The target is a DUF7668 domain-containing protein from Hymenobacter.

Target sequence: MNSINFTQPVKQFVDKLVDGEYDAAVKLSFDKGRLSAPLVAEAIRLYPGHLTHPPAHAYDALEVYKYDDGTGYMLEFFLWIDQEPSELMIRIDARWADTDLNYTLFDIFVP

Starting antibody Fv, with heavy and light chains each numbered sequentially: VH: EVQLQESGPSLVKPSQTLSLTCSVTGDSVTSNLWSWIRKFPGNKLEYMGYIQVIGRTYYHPSLKSRISITRDTSKNQYYLQLNSVTTEDTATYYCASGNPRVWGAGTTVTVSS VL: DIVLTQSPATLSVTPGDSVSLSCRASQSDDMIIHWYQQKSHESPRLLIKYTSELESGIPSRFSGSGSGTDFTLSINSVETEDFGMYFCQQSVQLPRTFGGGTKLEIK

Structure prediction before any mutation:
């Protein structure tokens, strides 16, 4: 049984989004999911300001919700814009495959 | 390093409103998920609710009709209001950050005539 | 609501003993459990997050394990500063809930 560290995979997605590497962020996903690099780019571009790297402690605000069927978790994290938290949220699907979790960037939107 | 300090009355009369303040240092009140948790006599802990990074709140269903959690960015504080208290609300109240990771020192509130 | 049942309610030990504290979740498989220590007149301190991840600054004699509904906090070679209350907690299903606690006391 591997130890769970939700911060690491979330940070990997966030870092690629902040660096403008939208195709890499989508390809980091285990499944292709419903997002494409153009959709991600559009969601970010429509929101005023520039994505910035969250400070390390910002990941303390990561929310983890267990799916009712026990197959995994939905992770929710608010992106940072101009060095402040924003209303722009990512959702990451974390699904069990044996003893490991597989992560997919599921959504990026204003909730 | 994040530090949290509760302040407010130690004695509140039944039917009144309990109002507590959490002062945050070392982090911005907009940069984390901020909670109120209470410990009853007998060591039972209850997670009362929280305010998210963007200011949305969640409340325990048993408290939803009488609880309010708010924040003030300019003072770097967040608040608990609990209306219509009874002696059953006597507890030590903690503010806390994250899920939770850092807890305040706690403040004991007695509800008594 | 997810009920977390901790056992035993009180555990009396001599420093140097190794101990295990139990937390059982009522209805959900694949729960994730955090563990806290609270000494007299102190605020709770996070020991273990996400079932098995040791919090920074916590001694390595503490460890967490478990899956499904059964979870364990282990303390290898209890030290005198370890006596106090221990609580488990879950934050992955609303409402967030705590266990009833285990008191670790000197024999």
């Amino acid at each position: 049984m591997n130890s769970i560290n939700f911060t690491q995979p979330v940070k990997q997605f966030v870092d690629k989004l902040v660096d403008g590497e939208y195709d890499a962020a989508v390809k980091l996903s285990f499944d292709k999911g419903r997002l494409s690099a153009p959709l991600v780019a559009e969601a970010i571009r429509l929101y005023p300001g520039h994505l910035t790297h969250p400070p390390a402690h910002a990941y303390d605000a990561l929310e983890v919700y267990k799916y009712d069927d026990g197959t995994g978790y939905m992770l929710e994290f608010f992106l940072w814009i101009d060095q402040e938290p924003s209303e722009l949220m990512i959702r990451i699907d974390a699904r069990w495959a044996d003893t490991d979790l597989n992560y997919t960037l599921f959504d990026i939107f204003v909730p | 390093e994040v530090q949290l300090q509760e302040s407010g009355p130690s004695l509140v009369k039944p039917s009144q409103t309990l109002s507590l303040t959490c002062s945050v240092t070392g982090d911005s009140v907009t940069s984390n998920l901020w909670s109120w948790i209470r410990k009853f006599p007998g060591n039972k802990l209850e997670y009362m609710g929280y305010i998210q990074v963007i200011g949305r709140t969640y409340y325990h269903p048993s408290l939803k009709s009488r609880i309010s959690i708010t924040r003030d960015t300019s003072k770097n504080q967040y608040y608990l209001q609990l209306n219509s208290v009874t002696t059953e609300d006597t507890a030590t109240y903690y503010c806390a950050s994250g899920n939770p990771r850092v807890w305040g020192a706690g403040t004991t509130v007695t509800v008594s005539s | 609501d997810i009920v977390l049942t901790q056992s035993p309610a009180t555990l009396s030990v001599t420093p140097g003993d190794s101990v295990s504290l139990s937390c059982r979740a009522s209805q959900s498989d694949d729960m994730i459990i955090h563990w806290y220590q609270q000494k007299s007149h102190e605020s709770p301190r996070l020991l273990i997050k996400y079932t098995s991840e040791l919090e920074s600054g916590i001694p390595s004699r503490f460890s967490g394990s478990g899956s499904g509904t059964d979870f364990t906090l282990s303390i290898n070679s209890v030290e005198t500063e370890d006596f106090g209350m221990y609580f488990c907690q879950q934050s992955v299903q609303l409402p967030r809930t705590f266990g009833g606690g285990t008191k670790l006391e000197i024999k």

The structures here are all computed, and every effect on binding comes from a calculation on the interface, not from an experiment.

The first round pairs heavy S31R with heavy Y50F, and the binder's predicted hold on the target tightens. In CDR-H1, the serine rests against target W80. The longer arginine keeps that contact, reaches target P85 and forms a salt bridge with target E84. In CDR-H2, removing the tyrosine hydroxyl costs the hydrogen bonds to target E63 and Y65, which the phenylalanine only grazes. The salt bridge is a plausible source of the gain, but the mutations arrive together, so neither can take the credit. Both carry forward as the running best.

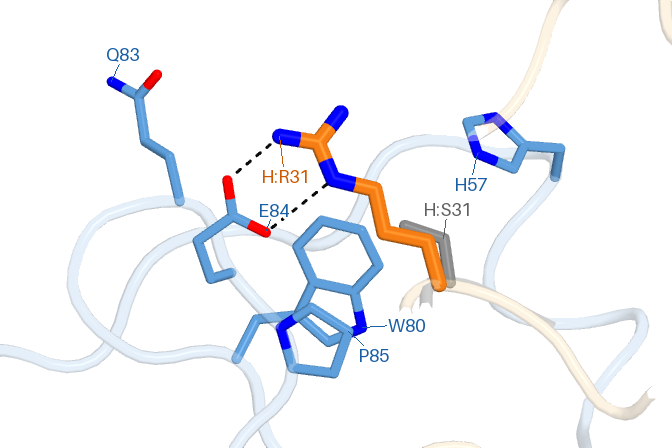
Heavy S31R near target W80, E84 and P85, with the old side chain in gray, the new one in orange and target residues in blue. These views use one predicted model apiece and draw its polar contacts as dashes; the text follows the consensus of the predictions, so the two can differ.

Light S91N, in CDR-L3, is expected to weaken binding sharply. The serine makes only glancing contact with target V64, and with asparagine the model cannot place the antibody reliably. Perhaps the larger amide disturbs the loop next to light V92, which bonds to the target backbone, but that is a guess. Serine stays.

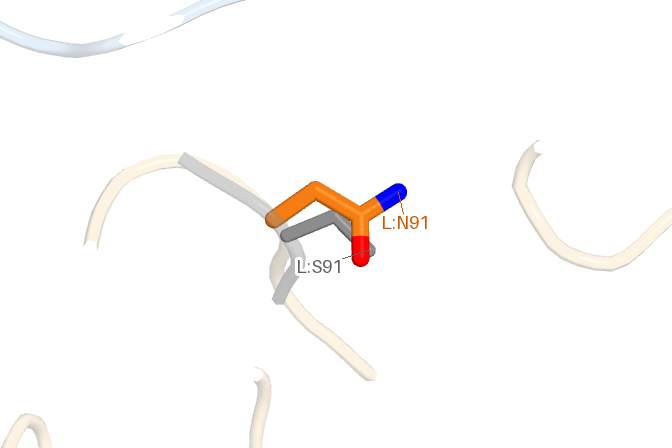
Light S91N overlaid on the earlier design's pose, with no target residue near enough to draw.

With the running best as the baseline, heavy R56F keeps predicted affinity about level. This CDR-H2 arginine lies against target P111 and hydrogen-bonds to its backbone. Phenylalanine has no lasting contact with the target, while a hydrogen bond appears elsewhere, from light E53 to target N5. The arginine's bond therefore looks dispensable, or its loss is offset. With nothing gained, the mutation is not kept.

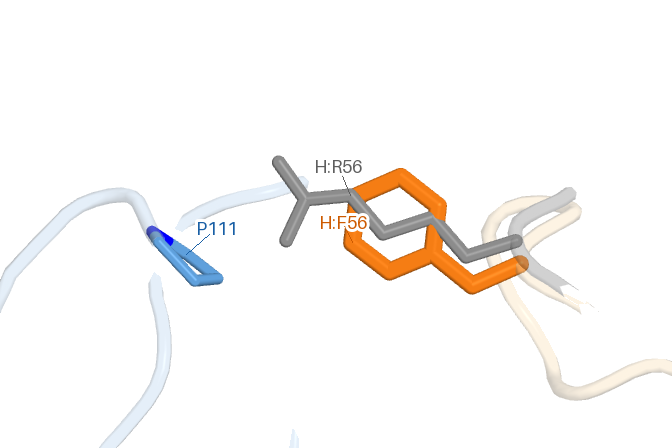
Heavy R56F beside target P111.

According to the structural model, heavy N32S decreases binding to the target. The asparagine, in CDR-H1, brushes target D60 and A61, and the shorter serine loses even that. So faint a contact hardly explains the drop, and the amide may also help shape the loop. Asparagine is retained.

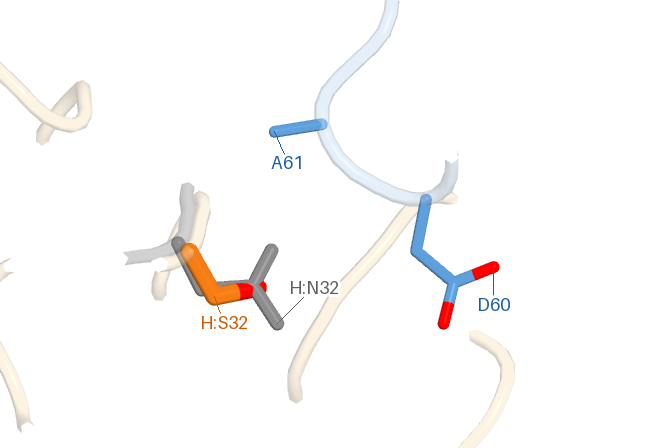
Heavy N32S near target D60 and A61.

Flagging heavy R56D: probably far looser than the running best. Where arginine contacts target P111, aspartate leaves the complex without a dependable pose. Since phenylalanine is tolerated, losing the positive charge cannot be the whole story. A short, negative side chain may be a poor match for a target that has acidic residues such as E87 near this loop. The mutation is dropped.

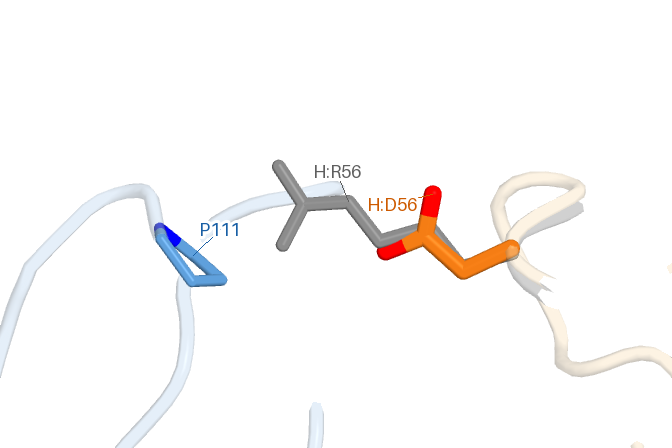
Heavy R56D overlaid on the earlier design's pose, beside target P111.

Combine heavy V53Y with heavy R101N, and the modelled grip on the target is much looser than before. In CDR-H2, tyrosine keeps the valine's packing against target F78 and P85 and adds target A61. In CDR-H3, asparagine gives up the arginine's packing and salt bridge with target D60. Heavy L33 and Q52 also stop packing against target E63. The lost salt bridge is an obvious suspect, though the bulky tyrosine could equally be shifting its neighbors. Neither mutation is kept.

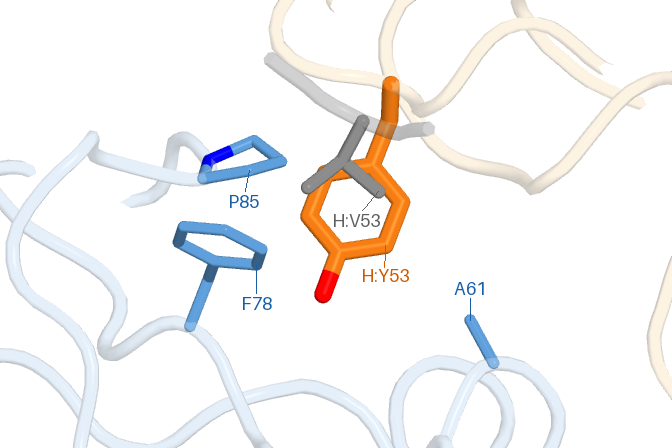
Heavy V53Y among target A61, F78 and P85.

With light I32P, the predicted hold loosens a great deal. This CDR-L1 isoleucine sits against a hydrophobic cluster formed by target I4, F6 and Y73. Proline still meets the aromatic rings but no longer reaches I4. It also constrains the backbone and lacks an amide hydrogen, so the cost probably combines poorer filling with a strained loop. Isoleucine stays.

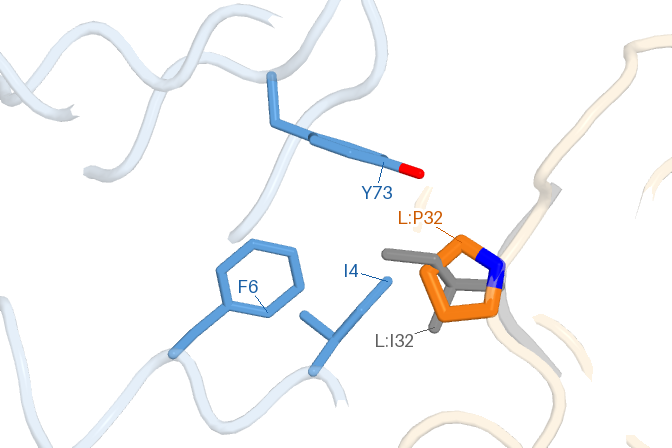
Light I32P against target I4, F6 and Y73.

Light S52E, in CDR-L2, is expected to improve binding. The serine has no consistent target contact, and the glutamate just reaches target S3. A longer polar side chain is reasonable at an exposed edge near the target's N-terminus, but so light a touch does not really account for the gain. Light E52 joins heavy R31 and F50 in the running best.

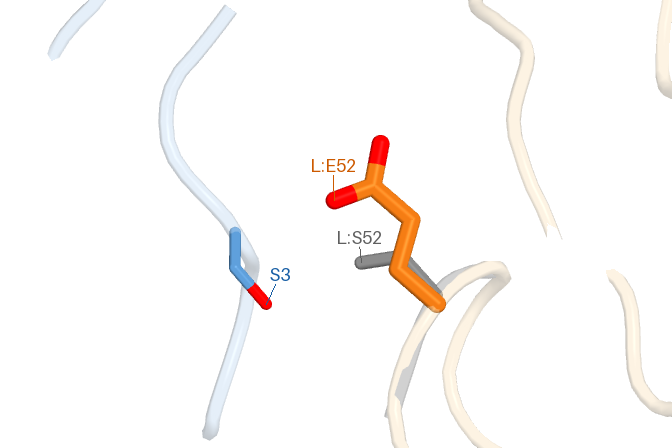
Light S52E near target S3.

Against that new baseline, light D30N together with light V92E lowers predicted affinity. In CDR-L1, asparagine preserves the backbone hydrogen bond to target Y73, adds a hydrogen bond to the backbone of target G70 and leans on target W96. In CDR-L3, glutamate keeps the valine's packing against target V64 and K66, along with the main-chain hydrogen bond to K66, but forms no salt bridge with that lysine.

The contacts look richer, so they do not explain the loss. Partly burying a carboxylate where valine used to be could be costly, though the pair cannot be separated. Both are discarded.

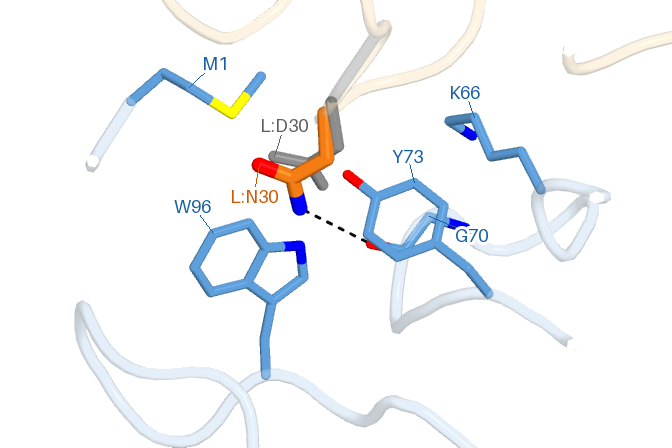
Light D30N with target M1, K66, G70, Y73 and W96.

According to the structural model, heavy R56S greatly decreases binding. In the current running best the arginine only skims target P111. Serine loses that contact, and the hydrogen bond from heavy D27 to target H57 disappears too. With phenylalanine tolerated and both aspartate and serine costly, side-chain size may matter here more than any particular bond, although the direct contacts do not show why. Arginine remains.

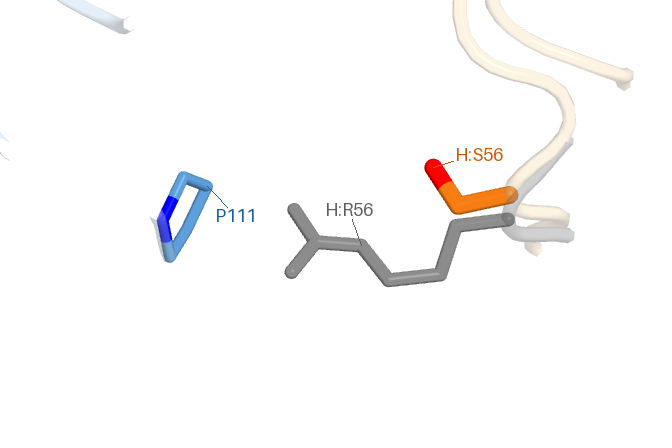
Heavy R56S beside target P111.

Flagging heavy I54V: probably indistinguishable from the running best in binding. Both side chains pack against target F78 and E87 from CDR-H2. Valine is also branched and hydrophobic, just one carbon smaller, and that carbon apparently adds little. The running best keeps isoleucine.

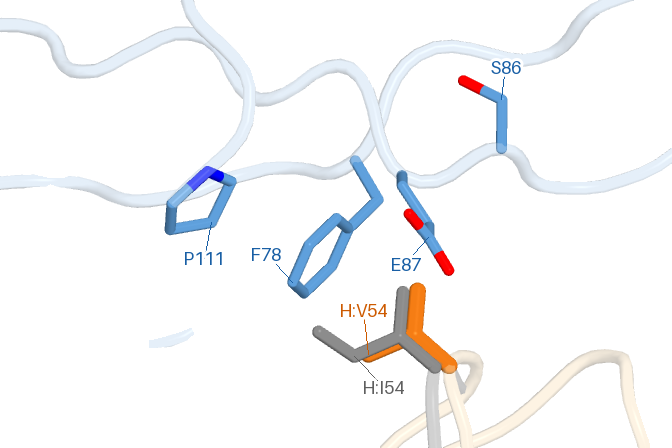
Heavy I54V near target F78, S86, E87 and P111.

For the variant carrying heavy N32L and heavy R101Y, the computed grip is far looser than before. Beforehand, the asparagine grazes target D60 and A61, and the arginine forms a salt bridge with D60. Afterwards there is no trustworthy pose to inspect. The mutations take a polar group and a countercharge away from the same target aspartate, which could leave it poorly satisfied, but their shares are unknown. Neither carries forward.

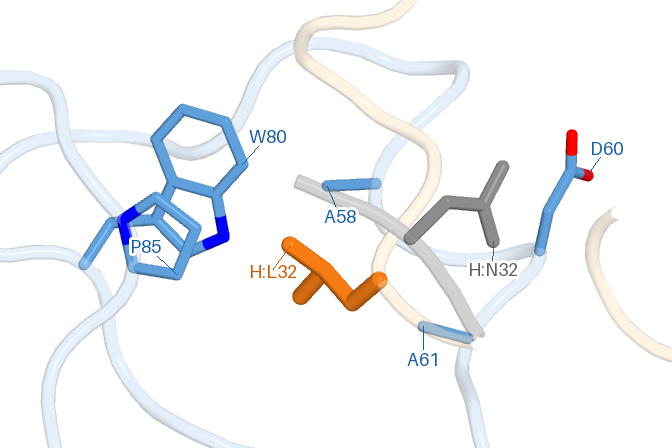
Heavy N32L overlaid on the earlier design's pose, near target D60, A61, W80 and P85.

With heavy Q52N, the binder's modelled hold tightens. In CDR-H2, glutamine both packs against target E63 and hydrogen-bonds to it, whereas asparagine keeps just the hydrogen bond. The light chain adjusts as well: light Y50 leaves target F6 and gains contact with target N5, and light E53 hydrogen-bonds to N5. The shorter amide may satisfy the glutamate while letting the whole Fv settle more comfortably. Heavy N52 becomes part of the running best.

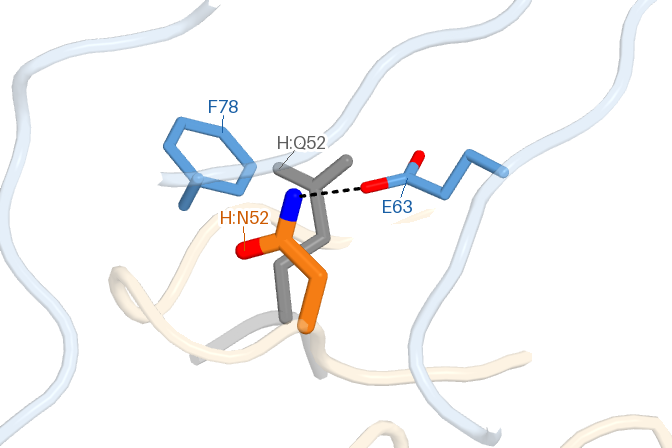
Heavy Q52N beside target E63 and F78.

Heavy N32I combined with light I32W is expected to weaken binding severely. The heavy-chain mutation puts a branched hydrocarbon where asparagine brushes target D60 and A61. The light-chain one puts a large indole where isoleucine fits against target I4, F6 and Y73. The model finds no convincing arrangement for this complex. Crowding at the hydrophobic cluster and loss of the amide are both possible causes, and neither mutation is adopted.

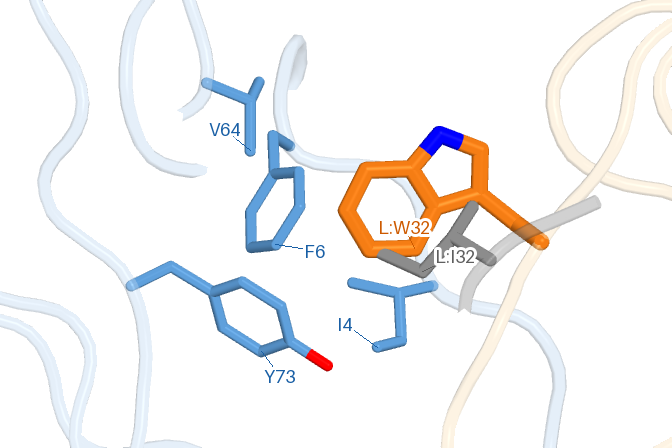
Light I32W with target I4, F6, V64 and Y73.

Relative to the running best, heavy L33F lowers predicted affinity by a wide margin. The CDR-H1 leucine packs against target A61 and E63, while phenylalanine holds on to A61 alone. Across the interface, light Y50 slips from target I4 and N5 back to F6, and light E53 loses its hydrogen bond to N5. Changes that far away suggest that the rigid ring fits badly and shifts how the antibody sits. Leucine stays.

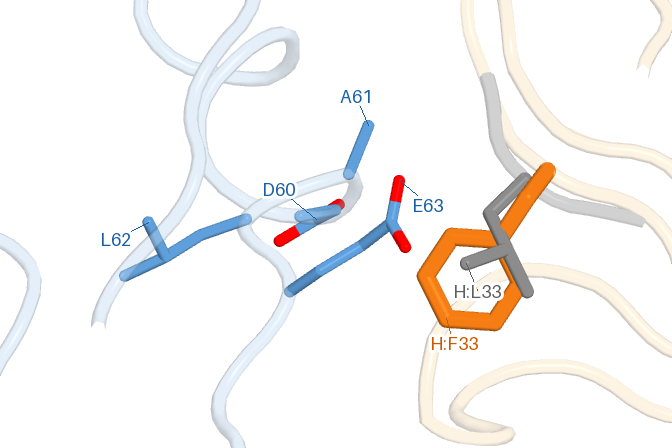
Heavy L33F next to target D60, A61, L62 and E63.

According to the structural model, heavy N52D decreases binding. Aspartate has almost the same shape as asparagine, but it replaces the hydrogen bond to target E63 with a negative charge right beside that glutamate. Heavy L33 also loses target A61, and light S28 loses its hydrogen bond to target K66. Repulsion is the natural reading, and it fits with both neutral amides bonding to E63. Asparagine is retained.

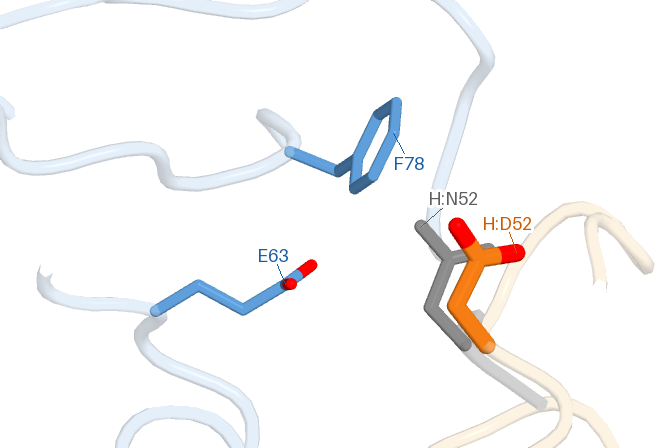
Heavy N52D beside target E63 and F78.

Flagging heavy G98S with light Y50W: probably much looser than the running best. The glycine, in CDR-H3, lies just within reach of target D60, and the tyrosine, in CDR-L2, rests on target I4 and N5. With both enlarged, the pose becomes too uncertain to read contacts from. Serine might restrict a backbone that needs glycine's freedom, or tryptophan might crowd the target's N-terminal segment. Both are left out.

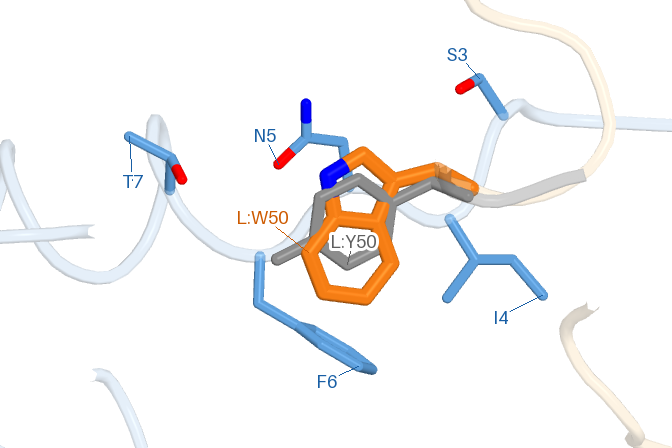
Light Y50W overlaid on the earlier design's pose, along target S3, I4, N5, F6 and T7.

Heavy I54V comes up again, now with heavy N52 in place, and the variant's predicted grip is no tighter or looser than before. Valine once more reproduces the isoleucine's packing against target F78 and E87. Getting the same answer on both backgrounds suggests that either branched side chain will do. The running best is unchanged.

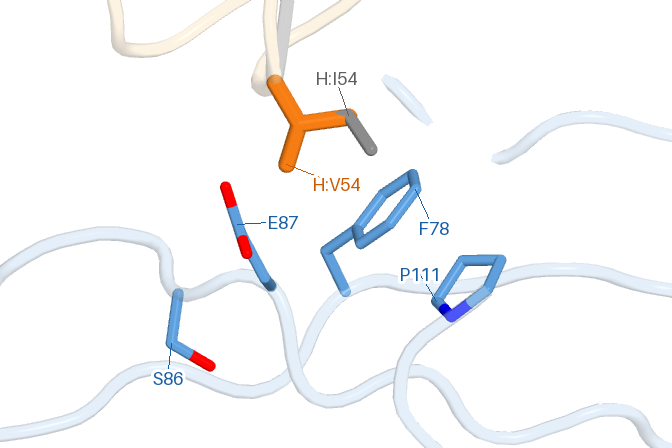
Heavy I54V with target F78, S86, E87 and P111.

The best design overall carries heavy S31R, Y50F and Q52N plus light S52E. It is predicted to bind far better than the starting Fv, and its interface is modelled with confidence.

Final sequence: VH: EVQLQESGPSLVKPSQTLSLTCSVTGDSVTRNLWSWIRKFPGNKLEYMGFINVIGRTYYHPSLKSRISITRDTSKNQYYLQLNSVTTEDTATYYCASGNPRVWGAGTTVTVSS VL: DIVLTQSPATLSVTPGDSVSLSCRASQSDDMIIHWYQQKSHESPRLLIKYTEELESGIPSRFSGSGSGTDFTLSINSVETEDFGMYFCQQSVQLPRTFGGGTKLEIK

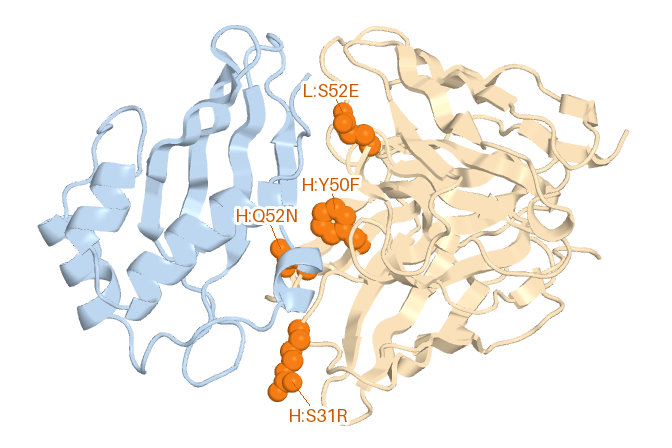
The whole final complex, with the target in pale blue, the binder in pale orange and side chains that differ from the start as orange spheres.

On the heavy chain, the predictions favor positive or neutral polar partners for the target's acidic residues. That means arginine at heavy 31 for target E84, arginine at heavy 101 for target D60, and a short amide at heavy 52 for target E63. Only the amide is tested by itself, so the case for those arginines rests on contacts and paired mutations. Medium-sized hydrophobic residues supply the packing: heavy L33 against target A61 and E63, heavy V53 against target F78 and P85, and isoleucine or valine at heavy 54 against target F78 and E87. Heavy D27 adds a hydrogen bond to target H57.

On the light chain, they favor I32 against target I4, F6 and Y73, with Y50 and E53 engaging the target's N-terminal segment and glutamate at light 52 alongside. Light D29, D30 and V92 anchor target K66 and Y73 through backbone hydrogen bonds, while light L94 covers target Y65.

The predictions argue against a negative charge at heavy 52, phenylalanine at heavy 33, proline at light 32 and short side chains at heavy 56, where arginine or phenylalanine serves. They also favor keeping heavy N32 and light S91, which hardly touch the target yet prove sensitive to replacement in the model.